# Mutating a nanobody against a Crenobacter cavernae methyltransferase domain

The starting design was a 119-residue nanobody modelled against a helical patch and nearby loops of its target, the methylated-DNA-[protein]-cysteine S-methyltransferase DNA binding domain-containing protein of Crenobacter cavernae. Both the structures and the effect of each sequence change were computed, not measured.

Target sequence: MTLPNDFTARLAAQLAAVPEGRVVSYGQLSELAGRPRHARHVGQWLKHLPEASGLPWQRVVASDGTIPERGEGRADWQRMLLEEEGVPFKRDGRVDMTLARWIPEG

Starting nanobody: QVQLQESGGGLVQAGGSLRLSCAASGITFSNKALAWYRQTPGKQRERIAIILPGGGIIYVDSVKGRFTISRDDAKNTMYLQMNSLIPEDTAVYYCNLMILEGGRLIRFWGRGTQVTVSS

Predicted starting complex, target first:
């Protein structure tokens, strides 16, 4: 999947700004990067993100707090990372978006 | 049966370097997550570096650029290279090996090694 360079640069900048203990949804990140309704493209961008990038990819979840299954236990590792950041979870295993969603300052 | 043994801790002057090792027996490192944690008295144990099974590495901000986690699966040993040490790095450092099976996280811990950074 090929995305415009300006969009991917804005995705990286917005993702880098998500603080420890907070999350964003794919759709929210799409909006913050200036292209609403591009959540699927955000997901594909994250899938190909270099692991050495240092970007906090673990802080991106579905809008309902679901961590999508991606094979090889990746969802379980993401959950562990978020739990250690102090991200609150509901009893059903979803992130509690009411408490955890990042609301940018301003 | 599964044992993790840390080594390489000690006393070092601020600005110095140490290299920690974690040797495993009874289990292999391949396809496992490996991490270093540290703990100071009165505080919770903090993850400072992790290697995920896919090779992804994550550091906490306080050690980025100063610490390097690595692994040698053939020697069944994990390392933490610690450079530019500051007194705030003083802690007991623990090796942690993690397995995910069917959504269950299973952890193995080492006994810890003390790192003391003097000013």
């Amino acid at each position: 999947m090929t995305l415009p360079n300006d969009f991917t640069a804005r995705l990286a900048a917005q993702l880098a700004a998500v603080p420890e203990g907070r999350v964003v949804s794919y759709g929210q990140l799409s909006e913050l990067a200036g292209r609403p309704r591009h959540a699927r493209h955000v997901g594909q961008w994250l899938k190909h993100l270099p692991e050495a990038s240092g970007l906090p990819w673990q802080r991106v979840v579905a809008s309902d707090g679901t961590i999508p299954e991606r094979g090889e236990g990746r969802a379980d590792w993401q959950r562990m990372l978020l739990e250690e950041e102090g991200v609150p979870f509901k009893r059903d295993g979803r992130v509690d978006m009411t408490l955890a969603r990042w609301i940018p300052e301003g | 049966q599964v044992q993790l043994q840390e080594s390489g801790g000690g006393l070092v002057q601020a600005g110095g370097s140490l290299r920690l090792s974690c040797a495993a027996s009874g289990i292999t490192f391949s396809n496992k997550a490996l991490a270093w944690y540290r703990q100071t008295p009165g505080k919770q144990r903090e993850r400072i570096a992790i290697i995920l099974p896919g090779g992804g590495i994550i550091y906490v901000d306080s050690v980025k650029g100063r610490f390097t986690i690595s692994r040698d699966d053939a020697k069944n040993t994990m390392y933490l290279q610690m450079n530019s040490l500051i007194p705030e790095d003083t802690a007991v450092y623990y090796c942690n090996l993690m397995i995910l099976e069917g959504g269950r996280l299973i952890r193995f811990w080492g006994r810890g090694t003390q790192v003391t950074v003097s000013s």

Residues are numbered consecutively along each chain, not by an antibody convention. The nanobody surrounded the target's helical Trp77 with Ala33 from CDR1, Leu52 and Pro53 from CDR2, and Met98, Leu100 and Leu105 from CDR3. Its Ile50 and Ile58 lay against target Leu81. Target Glu84 took a hydrogen bond from framework Tyr37 and salt bridges from framework Arg47 and CDR3 Arg107.

Each step mutated the parent sequence, meaning the best design up to that point, and was compared with it.

## Step 1: Arg107 to Asn

Changing Arg107 to Asn in CDR3 was expected to hurt. The arginine had formed a salt bridge with target Glu84, which a short, neutral asparagine cannot do. The variant could not be placed reliably on the target, so the lost charge pairing is an inferred cause.

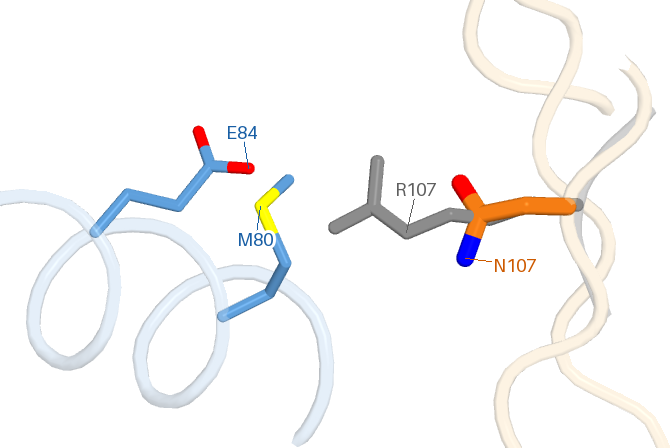
Arg107 to Asn, overlaid on the parent's pose near target Met80 and Glu84, with the old side chain gray, the new one orange and target residues blue. Throughout, dashed lines are the polar contacts of just the one model drawn; the text counts only contacts that most of the models share.

## Step 2: Arg107 to Lys

With Arg107 to Lys, the modelled interaction got weaker, and again no dependable pose emerged. Lysine keeps the positive charge, so charge alone seemed insufficient. Arginine's longer reach and flat guanidinium group, which can engage both oxygens of a carboxylate, probably suited target Glu84 better than either replacement.

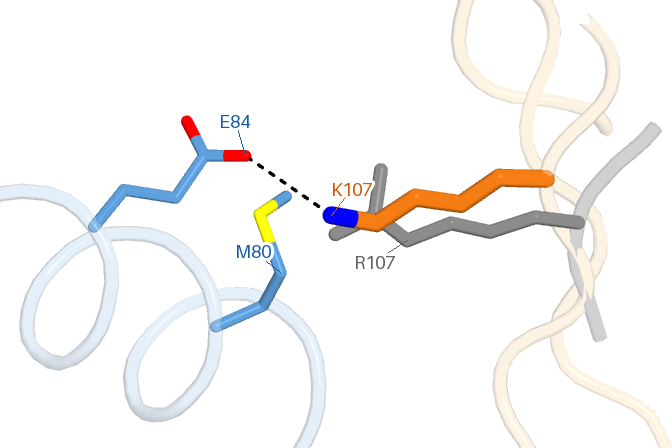
Arg107 to Lys beside target Met80 and Glu84.

## Step 3: Gly55 to Glu and Leu105 to Glu

Together, Gly55 to Glu and Leu105 to Glu weakened the predicted interaction. Gly55 in CDR2 had only grazed target Glu51, while Leu105 in CDR3 had rested on target Trp77 and Met80. The variant's placement was uncertain. Added negative charge plausibly suited neither an acidic neighbour nor a nonpolar patch, but either mutation could have been responsible.

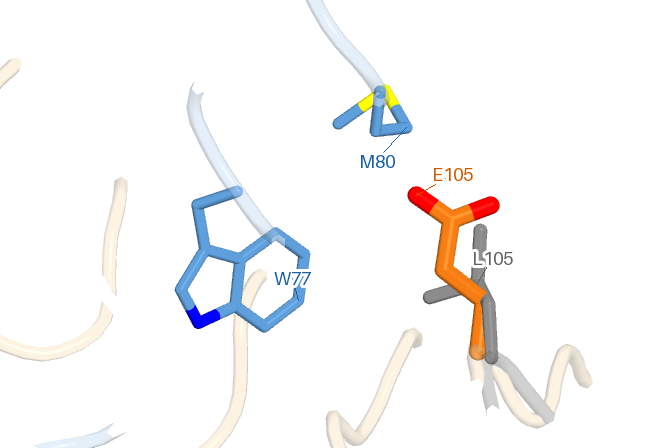
Leu105 to Glu, overlaid on the parent's pose near target Trp77 and Met80.

## Step 4: Gly56 to Ser and Ile58 to Lys

The CDR2 pair Gly56 to Ser and Ile58 to Lys was expected to hurt. Gly56 had hydrogen-bonded through its backbone to target Glu51, and Ile58 had leaned on target Leu81. Serine restricts backbone shapes available to glycine, and lysine brings charge to a hydrophobic contact. Without a trustworthy pose, both remained possible explanations.

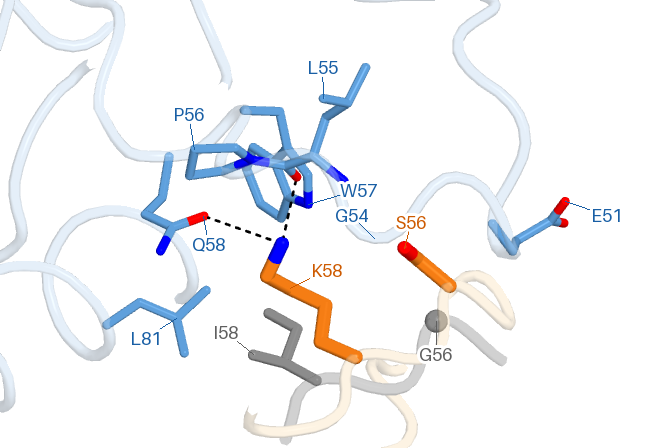
Gly56 to Ser and Ile58 to Lys, with target residues including Glu51, Trp57 and Leu81.

## Step 5: Gly103 to Tyr

Gly103 to Tyr made the modelled interaction much weaker and left the binding position unresolved. This CDR3 glycine had merely brushed target Asp76, so its contacts do not explain so large a loss.

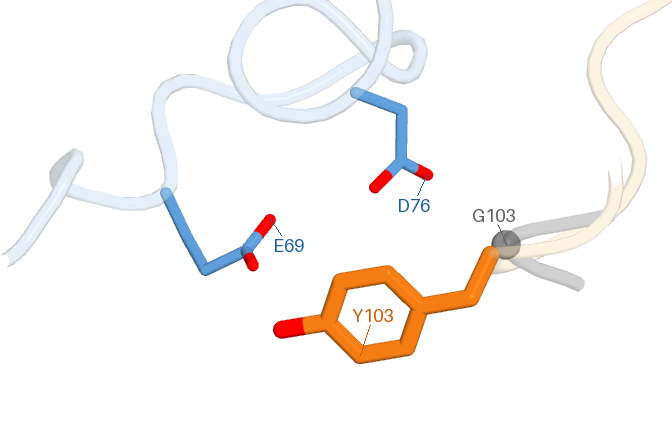
Gly103 to Tyr, overlaid on the parent's pose near target Glu69 and Asp76.

## Step 6: Ile50 to Tyr

Predicted binding weakened when Ile50 was changed to Tyr. The CDR2 isoleucine had made a nonpolar contact with target Leu81. No reliable arrangement was found for the variant, but a long aromatic side chain with a polar tip may have fitted poorly where a compact aliphatic one had sat.

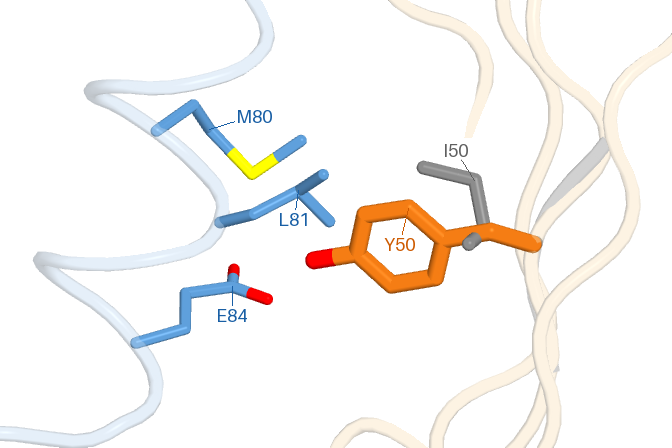
Ile50 to Tyr, overlaid on the parent's pose near target Met80, Leu81 and Glu84.

## Step 7: Gly103 to Phe

Gly103 to Phe was also expected to hurt, though less severely than tyrosine, and its pose was likewise uncertain. With both rings faring poorly, tyrosine's hydroxyl could not be the whole problem. CDR3 may have needed glycine's flexibility or small size beside target Asp76.

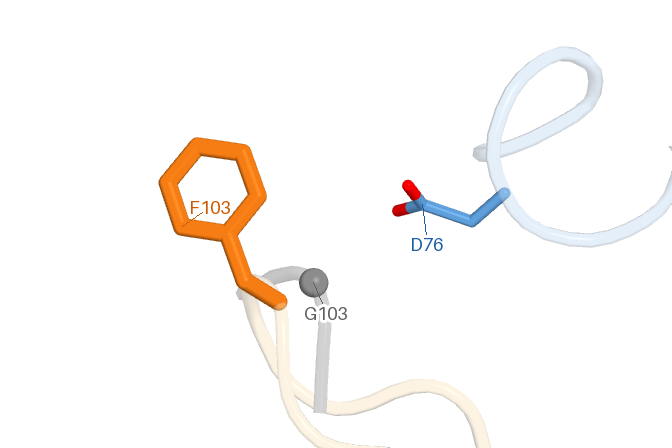
Gly103 to Phe, overlaid on the parent's pose near target Asp76.

## Step 8: Pro53 to Leu

After Pro53 to Leu, the modelled interaction was far weaker. The CDR2 proline had pressed against target Trp77, whereas the variant had no well-defined placement. Leucine is also nonpolar, which suggests that proline's compact ring, or its constraint on the backbone, was what mattered.

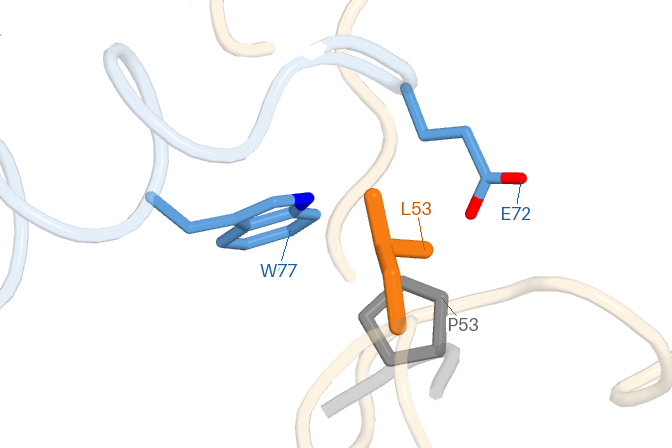
Pro53 to Leu, overlaid on the parent's pose near target Glu72 and Trp77.

## Step 9: Leu100 to Phe

Leu100 to Phe in CDR3 made the modelled interaction much stronger. Like the leucine, phenylalanine lay against target Asp76 and Trp77, and the nanobody's Met98 now also reached target Met80. The broad, rigid ring probably covered the surface around the tryptophan more fully, improving an existing contact. This variant became the parent sequence.

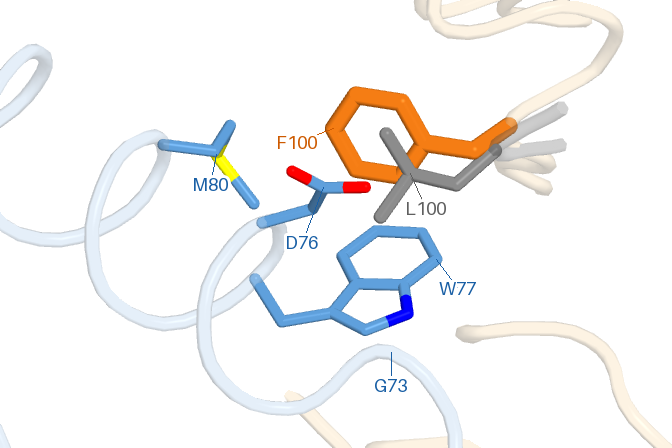
Leu100 to Phe among target Gly73, Asp76, Trp77 and Met80.

## Step 10: Leu105 to Thr

Leu105 to Thr was expected to hurt considerably. In this parent, the CDR3 leucine touched target Trp77. The variant could not be positioned with confidence, but shorter, more polar threonine probably covered the indole ring less well. That reading also fitted the earlier glutamate here.

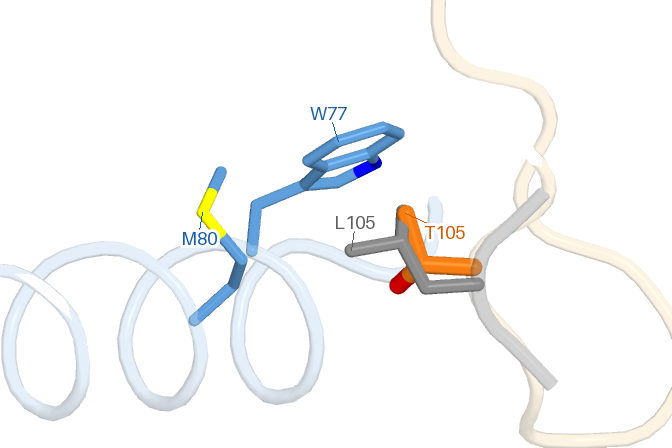
Leu105 to Thr, overlaid on the parent's pose near target Trp77 and Met80.

## Step 11: Ile58 to Asp and Phe100 to Val

Combining Ile58 to Asp with Phe100 to Val sharply weakened the predicted interaction, leaving no reliable pose. The nanobody's Ile58 had contacted target Trp57 and Leu81, and its Phe100 target Asp76 and Trp77. One mutation put charge against nonpolar residues and the other removed a ring, so both could have cost packing.

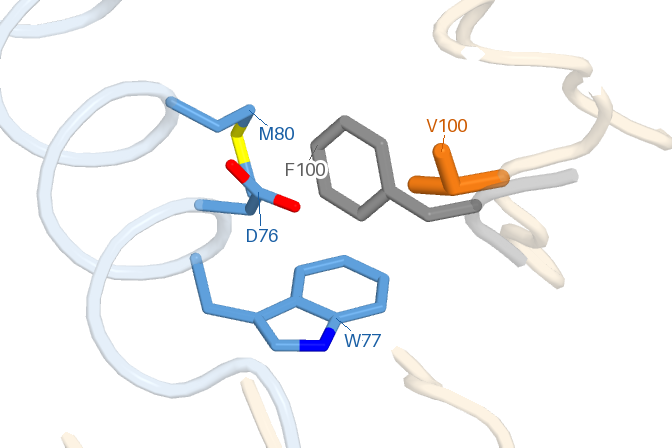
Phe100 to Val, overlaid on the parent's pose near target Asp76, Trp77 and Met80.

## Step 12: Ile58 to Leu

Ile58 to Leu was expected to help. The CDR2 side chain met target Trp57 and Leu81 both before and after, so the contacts alone do not explain the gain. Leucine branches one carbon farther from the backbone and may have fitted better while staying hydrophobic, unlike the lysine and aspartate tried earlier. The mutation joined Phe100 in the parent sequence.

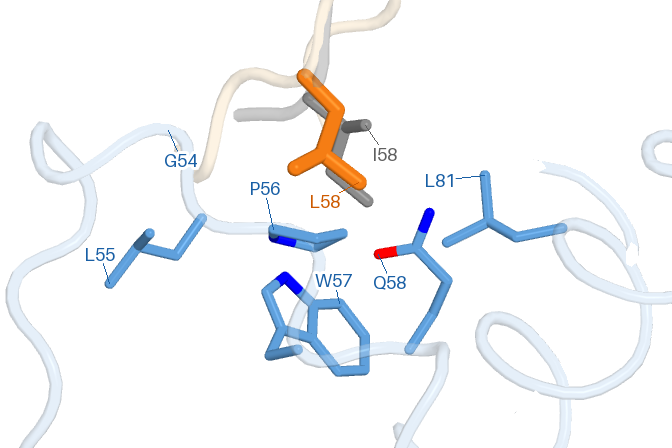
Ile58 to Leu, with target residues including Gly54, Trp57 and Leu81.

## Step 13: Gly56 to Arg

The modelled interaction became far weaker with Gly56 to Arg, and the nanobody adopted a different pose. The CDR2 glycine had been only just in touch with target Glu51. Arginine instead lay against target Glu84, with backbone-mediated hydrogen bonds to that residue and target Glu83. The original arrangement perhaps could not accommodate a side chain here, and the new bonds evidently did not compensate.

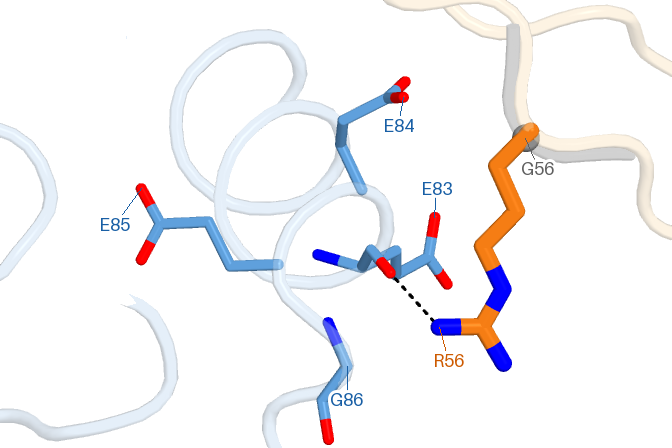
Gly56 to Arg near target Glu83, Glu84 and Glu85, with the old binder overlaid on the new pose.

## Step 14: Pro53 to Met and Arg107 to Lys

Pro53 to Met with Arg107 to Lys was expected to hurt badly. The pair replaced both the CDR2 ring against target Trp77 and the CDR3 guanidinium paired with target Glu84, and no convincing pose resulted. The lysine had already been unfavourable alone in the starting design. Methionine's share was unknown, although it, like leucine, lacks proline's rigidity.

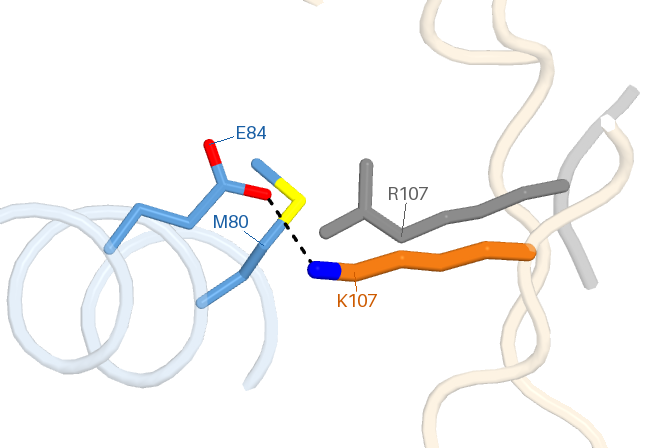
Arg107 to Lys near target Met80 and Glu84.

## Step 15: Gly55 to Ile and Ile99 to Met

With Gly55 to Ile and Ile99 to Met, the modelled interaction got stronger. Where the CDR2 glycine had skimmed target Glu51, isoleucine nestled against target Trp57, Arg74 and Trp77. CDR3 position 99 stayed in marginal contact with target Trp77. Elsewhere, the nanobody's Leu58 gained a contact with target Gly54, and its Leu105 lost the one with target Trp77.

Hydrophobic packing at position 55 was a plausible source of the gain, consistent with the poorer variant carrying glutamate there, but neither mutation was tested alone. Both entered the parent sequence.

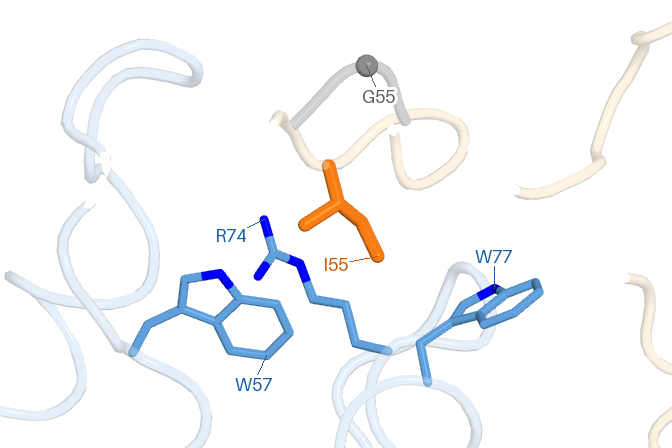
Gly55 to Ile near target Trp57, Arg74 and Trp77, with the old binder overlaid on the new pose.

## Step 16: Gly56 to Thr and Phe100 to Leu

Gly56 to Thr and Phe100 to Leu together made the predicted interaction much weaker. Threonine traded glycine's faint contact with target Glu51 for packing against target Trp57. Leucine kept target Asp76 and Trp77 and added target Gly73, while the nanobody's Leu105 regained target Trp77. However, its Ile55 lost target Arg74 and Trp77. Losing that packing and the aromatic ring may have outweighed the new contacts, though the two mutations' shares could not be separated.

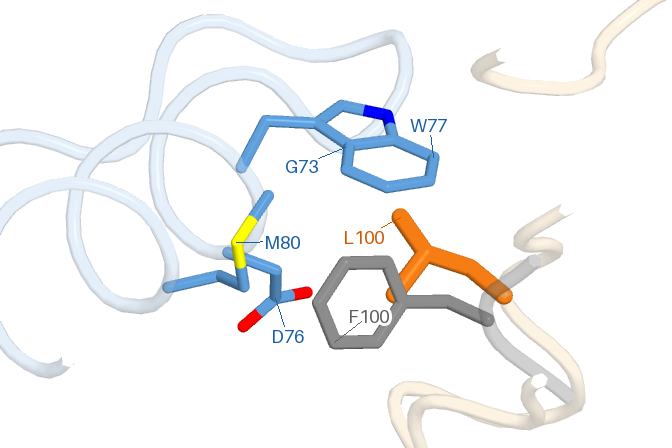
Phe100 to Leu among target Gly73, Asp76, Trp77 and Met80.

## Step 17: Ile50 to Lys and Leu58 to Ile

Ile50 to Lys paired with Leu58 to Ile was expected to hurt greatly. In CDR2, Ile50 had rested on target Leu81, and Leu58 on target Gly54 and Trp57. The variant's pose was unresolved. Lysine, like tyrosine earlier, may have been too long and polar for the Leu81 contact, while the other mutation undid a favourable change. Both may have contributed.

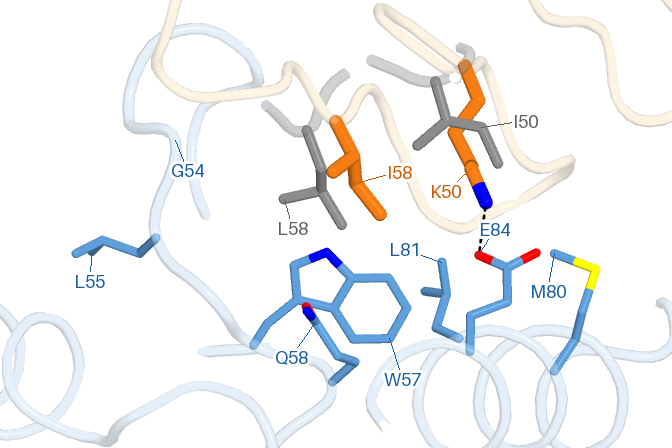
Ile50 to Lys and Leu58 to Ile, with target residues including Gly54, Trp57 and Leu81.

## The resulting design

The best design was the one from step 15, carrying Gly55 to Ile, Ile58 to Leu, Ile99 to Met and Leu100 to Phe. Its predicted interaction was far stronger than the starting design's. The interface was modelled with confidence and also included a hydrogen bond from framework Lys64 to the backbone of target Gly54.

Final nanobody: QVQLQESGGGLVQAGGSLRLSCAASGITFSNKALAWYRQTPGKQRERIAIILPGIGILYVDSVKGRFTISRDDAKNTMYLQMNSLIPEDTAVYYCNLMMFEGGRLIRFWGRGTQVTVSS

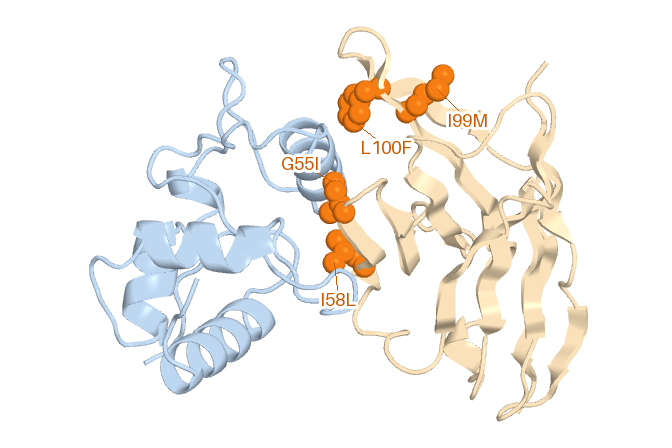
The whole final complex, with the target pale blue, the nanobody pale orange and side chains that differ from the start as orange spheres.

## What this target wants from a binder

The predictions favoured close nonpolar packing around target Trp77, supplied by the nanobody's Ala33, Leu52, Pro53, Met98 and, above all among the mutations, an aromatic Phe100. They favoured aliphatic side chains nearby: Ile50 against target Leu81, Leu58 against target Trp57 and Gly54, and probably Ile55 between the target's two tryptophans. At target Glu84, they preferred arginine at nanobody position 107 over lysine or asparagine, alongside the unmutated Tyr37 and Arg47.

The predictions argued against replacing the nanobody's Pro53, Gly56 or Gly103, and against a short polar residue in place of Leu105, even though that leucine's direct packing had gone in the final model. Variants with charge at nanobody positions 50, 55, 58 or 105 all fared worse too, although each carried a second mutation.